# Refining a minibinder against a Ferrimonas thiol:disulfide interchange protein

The target is the thiol:disulfide interchange protein from Ferrimonas.

Target sequence: MKKSLSSLLVGALLAVATGVNASDDIATKIATKVADSLNVTVNKVVPSPVNDIYQVYSDKGVFYVTADGSKMFHGNLYDLDNGLTNLTDQAMSEVRRQELAATAGTTIDYPAQDEKYVVNVFTDISCGYCRKLHNEMAEYNALGITVRYLAYPRNGRNAPAWQQMEQVWCAADPQDALDNAKANIKMSGTSNCDAAQNVAMHHSLGGSFGLSGTPAIVLEDGTMLGGYLPPAKLLDVLEK

Starting binder: MSDKGTAILLYVSYDNWWQAGGHNKSPEEKLKVLKELLEIALEEAKSERFKKGIREFYEKVDPYFILDDLRKFVLKFV

Modelled complex:
Amino acid sequence: MKKSLSSLLVGALLAVATGVNASDDIATKIATKVADSLNVTVNKVVPSPVNDIYQVYSDKGVFYVTADGSKMFHGNLYDLDNGLTNLTDQAMSEVRRQELAATAGTTIDYPAQDEKYVVNVFTDISCGYCRKLHNEMAEYNALGITVRYLAYPRNGRNAPAWQQMEQVWCAADPQDALDNAKANIKMSGTSNCDAAQNVAMHHSLGGSFGLSGTPAIVLEDGTMLGGYLPPAKLLDVLEK
Amino acid sequence: MSDKGTAILLYVSYDNWWQAGGHNKSPEEKLKVLKELLEIALEEAKSERFKKGIREFYEKVDPYFILDDLRKFVLKFV
Repeated sequence: MKKSLSSLLVGALLAVATGVNASDDIATKIATKVADSLNVTVNKVVPSPVNDIYQVYSDKGVFYVTADGSKMFHGNLYDLDNGLTNLTDQAMSEVRRQELAATAGTTIDYPAQDEKYVVNVFTDISCGYCRKLHNEMAEYNALGITVRYLAYPRNGRNAPAWQQMEQVWCAADPQDALDNAKANIKMSGTSNCDAAQNVAMHHSLGGSFGLSGTPAIVLEDGTMLGGYLPPAKLLDVLEK
Repeated sequence: MSDKGTAILLYVSYDNWWQAGGHNKSPEEKLKVLKELLEIALEEAKSERFKKGIREFYEKVDPYFILDDLRKFVLKFV
């Protein structure tokens, strides 16, 4: 059987939620139609780069719908004139940027003294590459990179890492607790405090970003990177 | 299909896989998928310039920047 590049396209979309824009009768009709037809939460409907096609931001990602609400595209939109920019991922990056900005005060931060850049890292205390990244924290910080950790216990609520990460978030000194957890020091302390709900919120957020592993680095502009990057490589990305 | 068309579909195919969760797969899986798509592109390639480019790309690709490097590579033929 001959394979072709067109036969290998995967149509799966990542899902992220944004706000609904109710300023237009067309947008309201599309939001209702999509929410009812797909059983999704529609957060925002705006014109797309293509005339008479609307971008629908939902908790299941971006969809494209005709102005009359009768037809939907499910996939990626590429800009053939500007370096094959993935316009769908660009729209999702804006959603990720907004959602991550809303996590202020809920993260465990490792600030650079001379901060030039801030990155968000979804982490699991049991993940080997997550520990490698953490062991290099001084190097990230020396390059002016502040790391904001979000909780993403990969194996879910029923695995030990979930409660352990709740204990970290509940600790009086969450940085010290996280340092110990990533060094395999037995956790103690409560997992039942107000901050423990940040683990569930962060995990839900990572799920909506389509994370399938850790560490996951998401830049302040919402760009999602391909997992672990060593300090010098991450700096190269940030300075481009 | 032209080499331009083959290059576009090479990138788009990998990016679709990446967006669907490939970005969090192991380095081995990322390189395996890349190799499979490059082999298909090599079979479809018409010019020797493009064939040589595909082989050299695989030899030189930075495993930390696969998607970015692939985009830069294919744009040489677009």

All structures and binding outcomes described here are computed predictions, and none has been measured.

## Round 1: S13T/N16I/L75F

In the binder's first helix, S13 has no steady target contact, while N16 hydrogen bonds to target N76. L75, in the fourth helix, rests against target G83 and L84.

The variant is predicted to bind worse, so the starting design remains the parent. No reliable pose emerges. Isoleucine cannot make the side-chain hydrogen bond, and phenylalanine may crowd the target loop, but their effects cannot be separated.

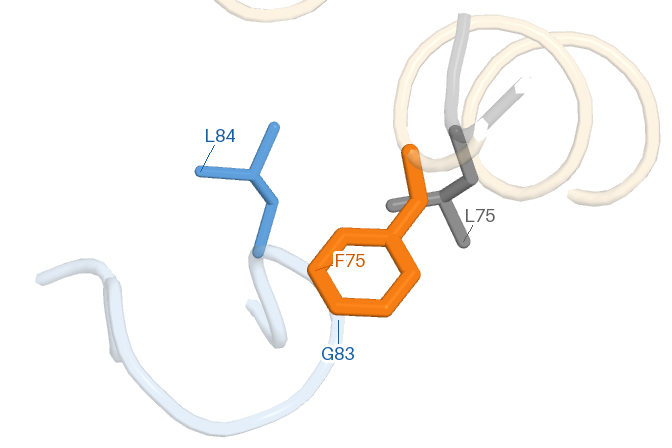
L75F beside target G83 and L84, with the old side chain gray, the new one orange and target residues blue. These views use one predicted model apiece and draw its polar contacts as dashes; some don't hold up in repeat predictions, and the text doesn't count them.

## Round 2: R71K/L75N/V78I

Binder R71, in the fourth helix, hydrogen bonds to the backbone of target G83, which L75 also contacts. The binder's last residue, V78, has no steady partner.

The modelled interaction is essentially unchanged, and the parent stays. K71 only grazes the target, but N75 now hydrogen bonds to the G83 backbone and I78 meets target L84. The polar and nonpolar jobs may simply have passed to other residues.

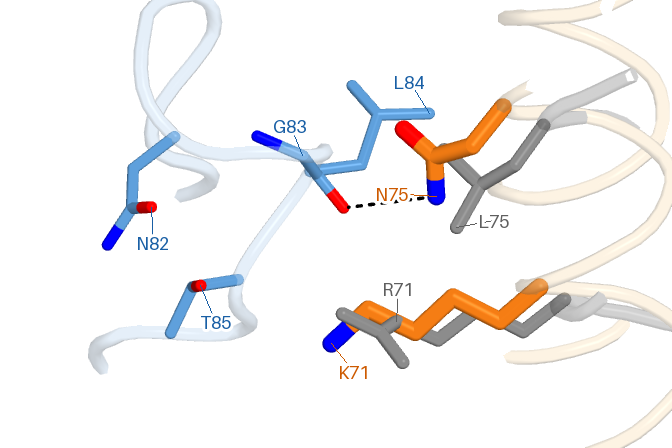
R71K and L75N with target N82, G83, L84 and T85.

## Round 3: L10F/E44D/L75Y

Binder L10 and E44, in the first and second helices, lack steady target contacts. L75 lies against target G83 and L84.

These replacements are expected to hurt badly and are dropped. With no trustworthy pose, the cause is uncertain. Both variants with an aromatic ring at binder position 75 lose ground, suggesting limited room, although each carries other changes.

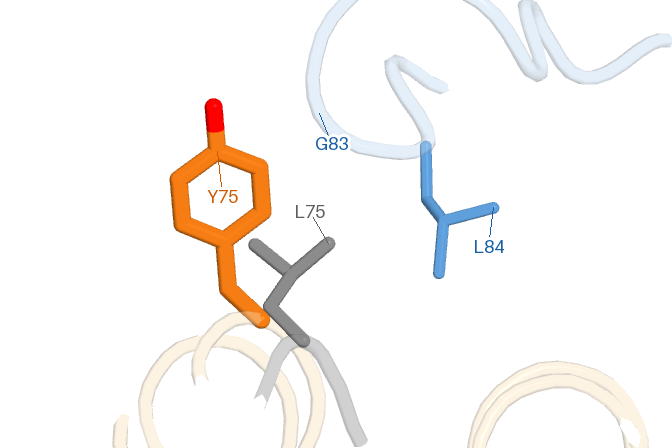
L75Y with target G83 and L84.

## Round 4: T6N/Y11W/F65W

In the binder's first helix, T6 makes no steady contact and Y11 leans on target L84. Binder loop residue F65 lies against K233 and V237 on a target helix.

The modelled interaction gets weaker, and the parent is kept. The variant cannot be placed with confidence. Either tryptophan could be too bulky for its site, and asparagine could make the helix less stable.

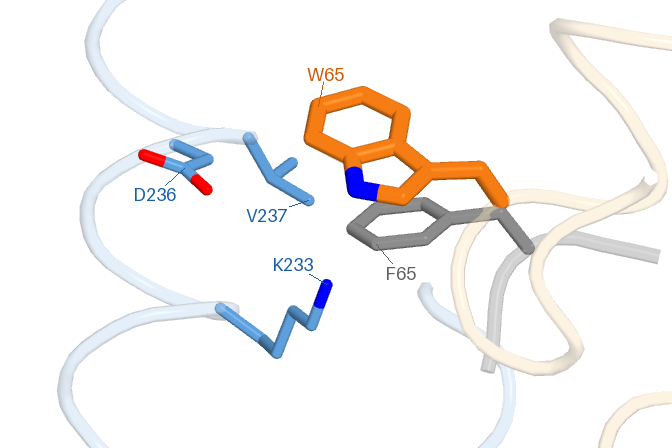
F65W with target K233, D236 and V237.

## Round 5: T6V/L9M/Y11F

All three positions lie in the binder's first helix, and only Y11 has a steady partner, target L84.

Predicted binding holds level, so none is carried forward. V6 and M9 stay off the interface, and F11 keeps the L84 contact, suggesting that the ring matters more than the hydroxyl. Elsewhere, binder H23 gains a backbone hydrogen bond with target G227, while binder L75 loses touch with L84.

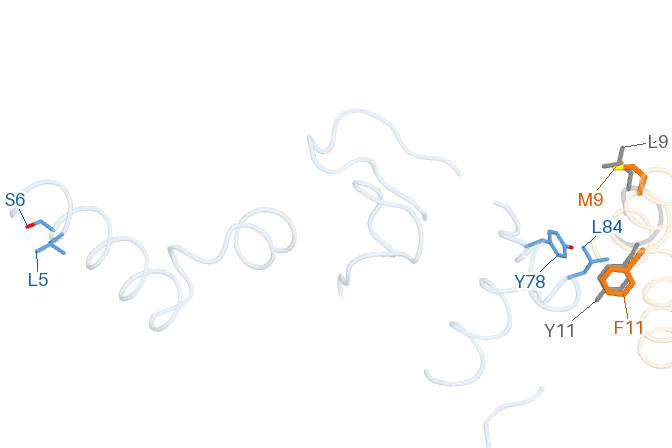
Y11F and L9M, with target residues including Y78 and L84.

## Round 6: Q19E

Q19, late in the binder's first helix, sits against target D89.

This single replacement is expected to hurt and is discarded. There is no dependable pose to inspect, but glutamate keeps roughly the shape of glutamine while adding a negative charge. Repulsion from D89 is therefore a likely cause.

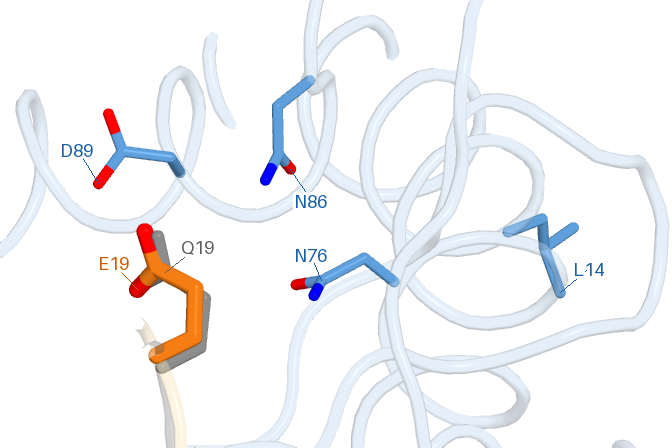
Q19E with target N76, N86 and D89.

## Round 7: H23F

H23, in the loop after the binder's first helix, only brushes target G210, M224, G226 and G227.

The variant is predicted to bind better and becomes the parent. F23 settles against target L211 and G226, and its backbone hydrogen bonds to that of G227. Binder W18 also gains contact with target M224 and L225. A nonpolar ring probably suits this patch of glycines and hydrophobic side chains better than the more polar histidine.

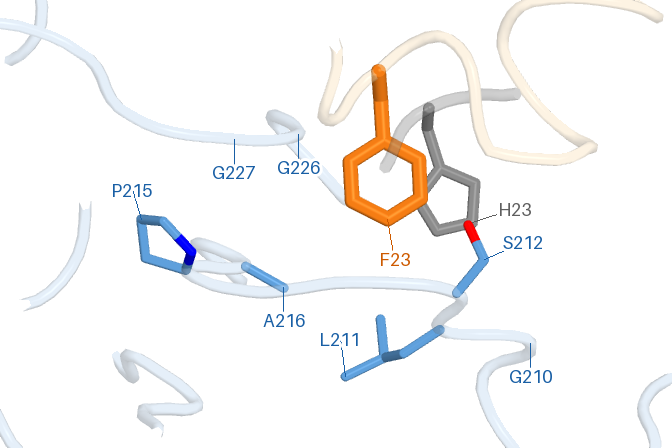
H23F among target residues including L211, A216, G226 and G227.

## Round 8: V12M

Binder V12, in the middle of the first helix, touches target Y78.

With methionine there, the modelled interaction gets weaker, so valine stays. M12 still meets Y78, and binder N16 and N24 even gain hydrogen bonds, so the contacts do not explain the loss. One possibility is that a long, flexible side chain costs more to hold in place.

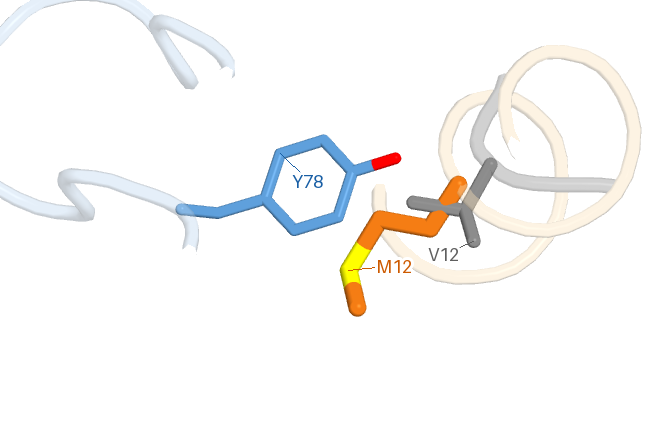
V12M beside target Y78.

## Round 9: Q19R

In the current parent, binder Q19 makes only glancing contact with target N76, N86 and D89.

Arginine is expected to help, and it joins F23 in the parent. R19 lies against D89 and forms a salt bridge with it, while the backbones of binder R19 and G21 hydrogen bond to target S212. Binder F23 gains target A216 but loses its L211 contact and G227 hydrogen bond. The opposite results for glutamate and arginine point to charge complementarity with D89.

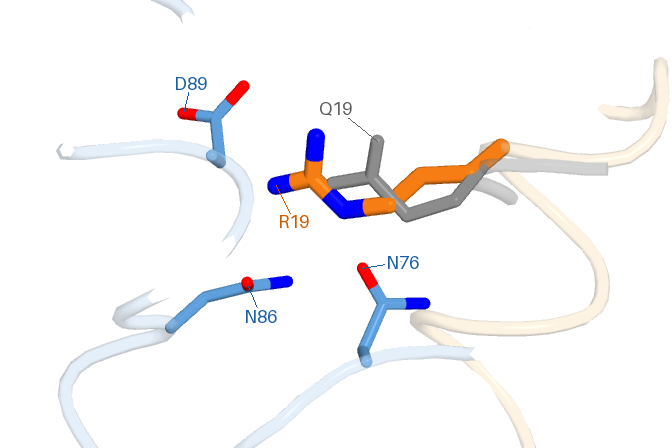
Q19R with target N76, N86 and D89.

## Round 10: N24P

Binder loop residue N24 contacts target G213 and T214 and hydrogen bonds to the backbone of T214 and P215.

The variant is predicted to bind about as well as the parent, which is retained. P24 keeps the G213 contact without those hydrogen bonds. New contacts, from binder F23 to target S212 and G213 and from binder S26 to target Y129, may offset the loss.

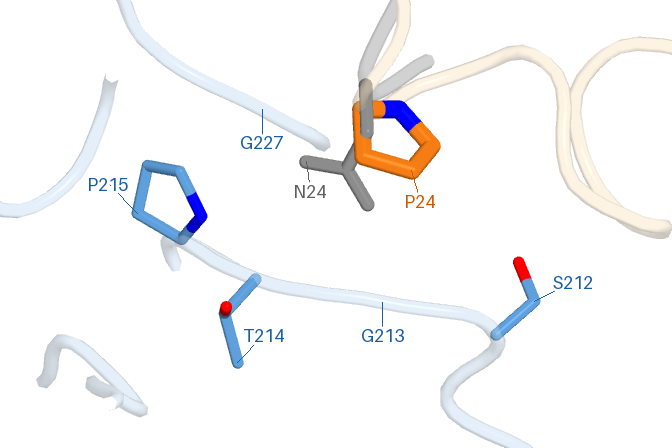
N24P with target S212, G213, T214, P215 and G227.

## Round 11: S26M

S26, in the same binder loop, just reaches Y129 on a target helix.

Methionine is expected to hurt and is not adopted. M26 does make fuller contact with Y129, but binder R19 loses its backbone hydrogen bond to target S212, and binder F23 exchanges target A216 and G227 for L211. The local gain may come at the price of unsettling the rest of the loop.

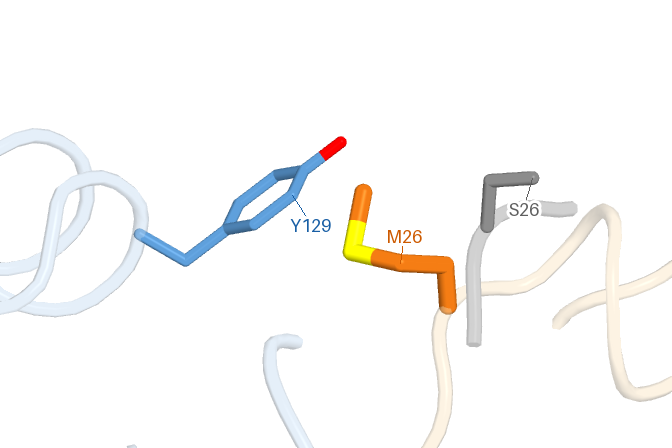
S26M beside target Y129.

## Round 12: D62N/F65D/V74A

In the loop before the binder's fourth helix, D62 forms a salt bridge with target K233, and F65 covers target K233 and V237. V74, within that binder helix, skims target L84.

The modelled interaction gets much weaker, and the parent stands. N62 hardly reaches K233, D65 gives up the ring's packing for a salt bridge with target K240, and A74 remains marginal. Lost hydrophobic contact is a plausible cause, though the lost K233 salt bridge or poorer packing inside the binder could contribute.

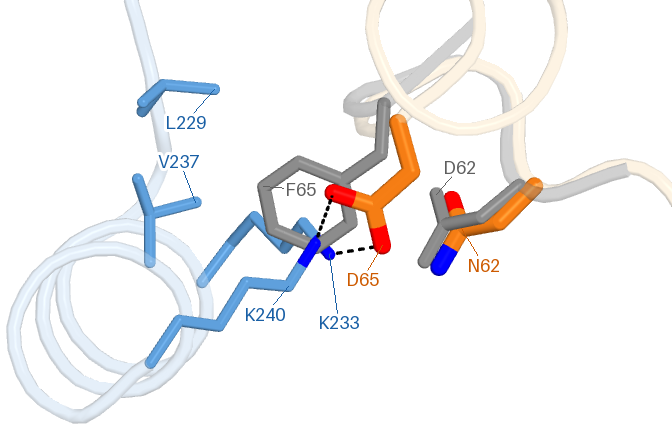
F65D and D62N with target L229, K233, V237 and K240.

## Round 13: N24P/D62G/K72E

Binder N24 hydrogen bonds to the target backbone at T214 and P215, and binder D62 pairs with target K233. K72, in the binder's fourth helix, has no steady partner.

This combination is predicted to bind better, and all three replacements enter the parent. P24 nestles against target G213, A216, G226 and G227, while binder F23 regains target L211. Binder G22 takes over from R19 and G21 in hydrogen bonding to target S212. Neither G62 nor E72 steadily contacts the target.

N24P alone is neutral on the same parent, so the gain appears to need at least one companion. Glycine's flexibility or the altered charges may let the binder seat differently.

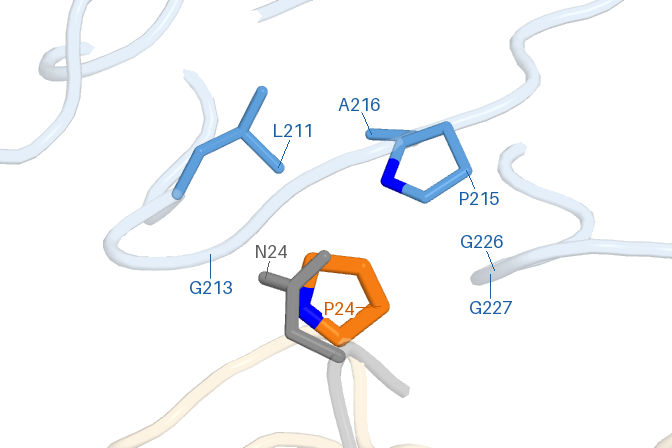
N24P with target G213, A216, G226 and G227, the old binder overlaid on the new pose.

## Round 14: I66V

Binder I66, in the loop before the fourth helix, contacts target L229 and V237.

The replacement is expected to make little difference, and isoleucine stays. V66 keeps both contacts and also reaches target K233, while binder G22 loses its hydrogen bond to target S212. This patch seems to accept either branched hydrophobic side chain.

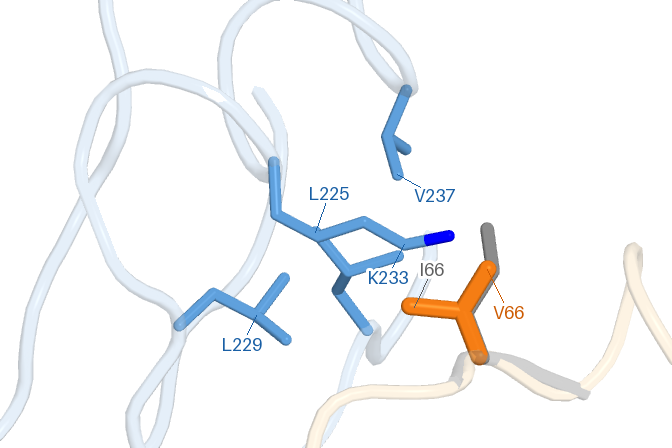
I66V with target L225, L229, K233 and V237.

## Round 15: N16H

In the binder's first helix, N16 hydrogen bonds to target N76.

The modelled interaction stays about the same, and the parent is unchanged. H16 loses that bond and only brushes target Y78. Binder I66 gains target L225, and binder G22 again loses its bond to target S212. The N76 hydrogen bond therefore looks dispensable.

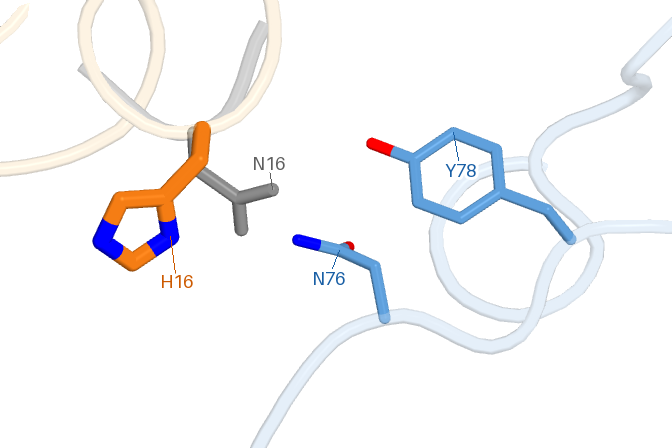
N16H with target N76 and Y78.

## The final design: Q19R/H23F/N24P/D62G/K72E

The best design is the parent from round 13. It is predicted to bind far better than the start, with a confidently modelled interface.

Final binder: MSDKGTAILLYVSYDNWWRAGGFPKSPEEKLKVLKELLEIALEEAKSERFKKGIREFYEKVGPYFILDDLREFVLKFV

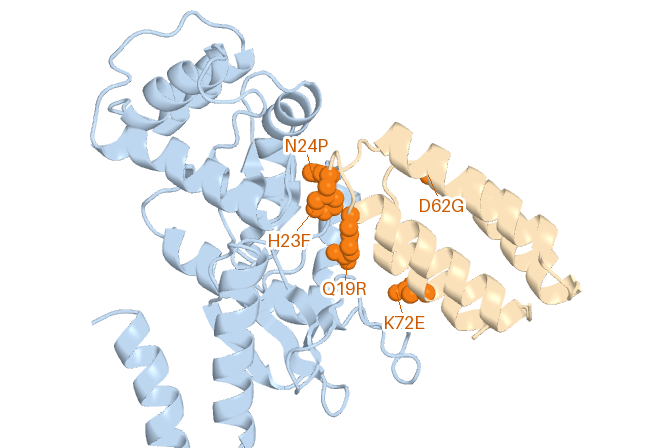
The final complex, with the target pale blue, the binder pale orange and side chains that differ from the start as orange spheres.

## What this target wants from a binder

The predictions most clearly favor arginine at binder position 19, facing target D89, and a nonpolar ring at 23, against target L211 and M224. Proline at 24 fits the neighboring glycine-rich surface, but is favored only in combination, here with D62G/K72E.

In the modelled interface, binder I8, Y11, V12 and L75 cover the target loop bearing Y78 and L84, while binder D15 and R71 supply hydrogen bonds to it. Hydrophobic and aromatic binder residues W18, Y64 and I66 cover the target stretch from L225 to P230, with I66 also reaching V237. Binder P27 and E28 meet target Y129. Several of these positions are never varied, so their ideal side chains remain unknown.

The predictions disfavor a negative charge at binder position 19 and methionine at 12 or 26. More tentatively, since these replacements come in groups, they argue against aromatic rings at 75, tryptophan at 11 or 65, and aspartate at 65.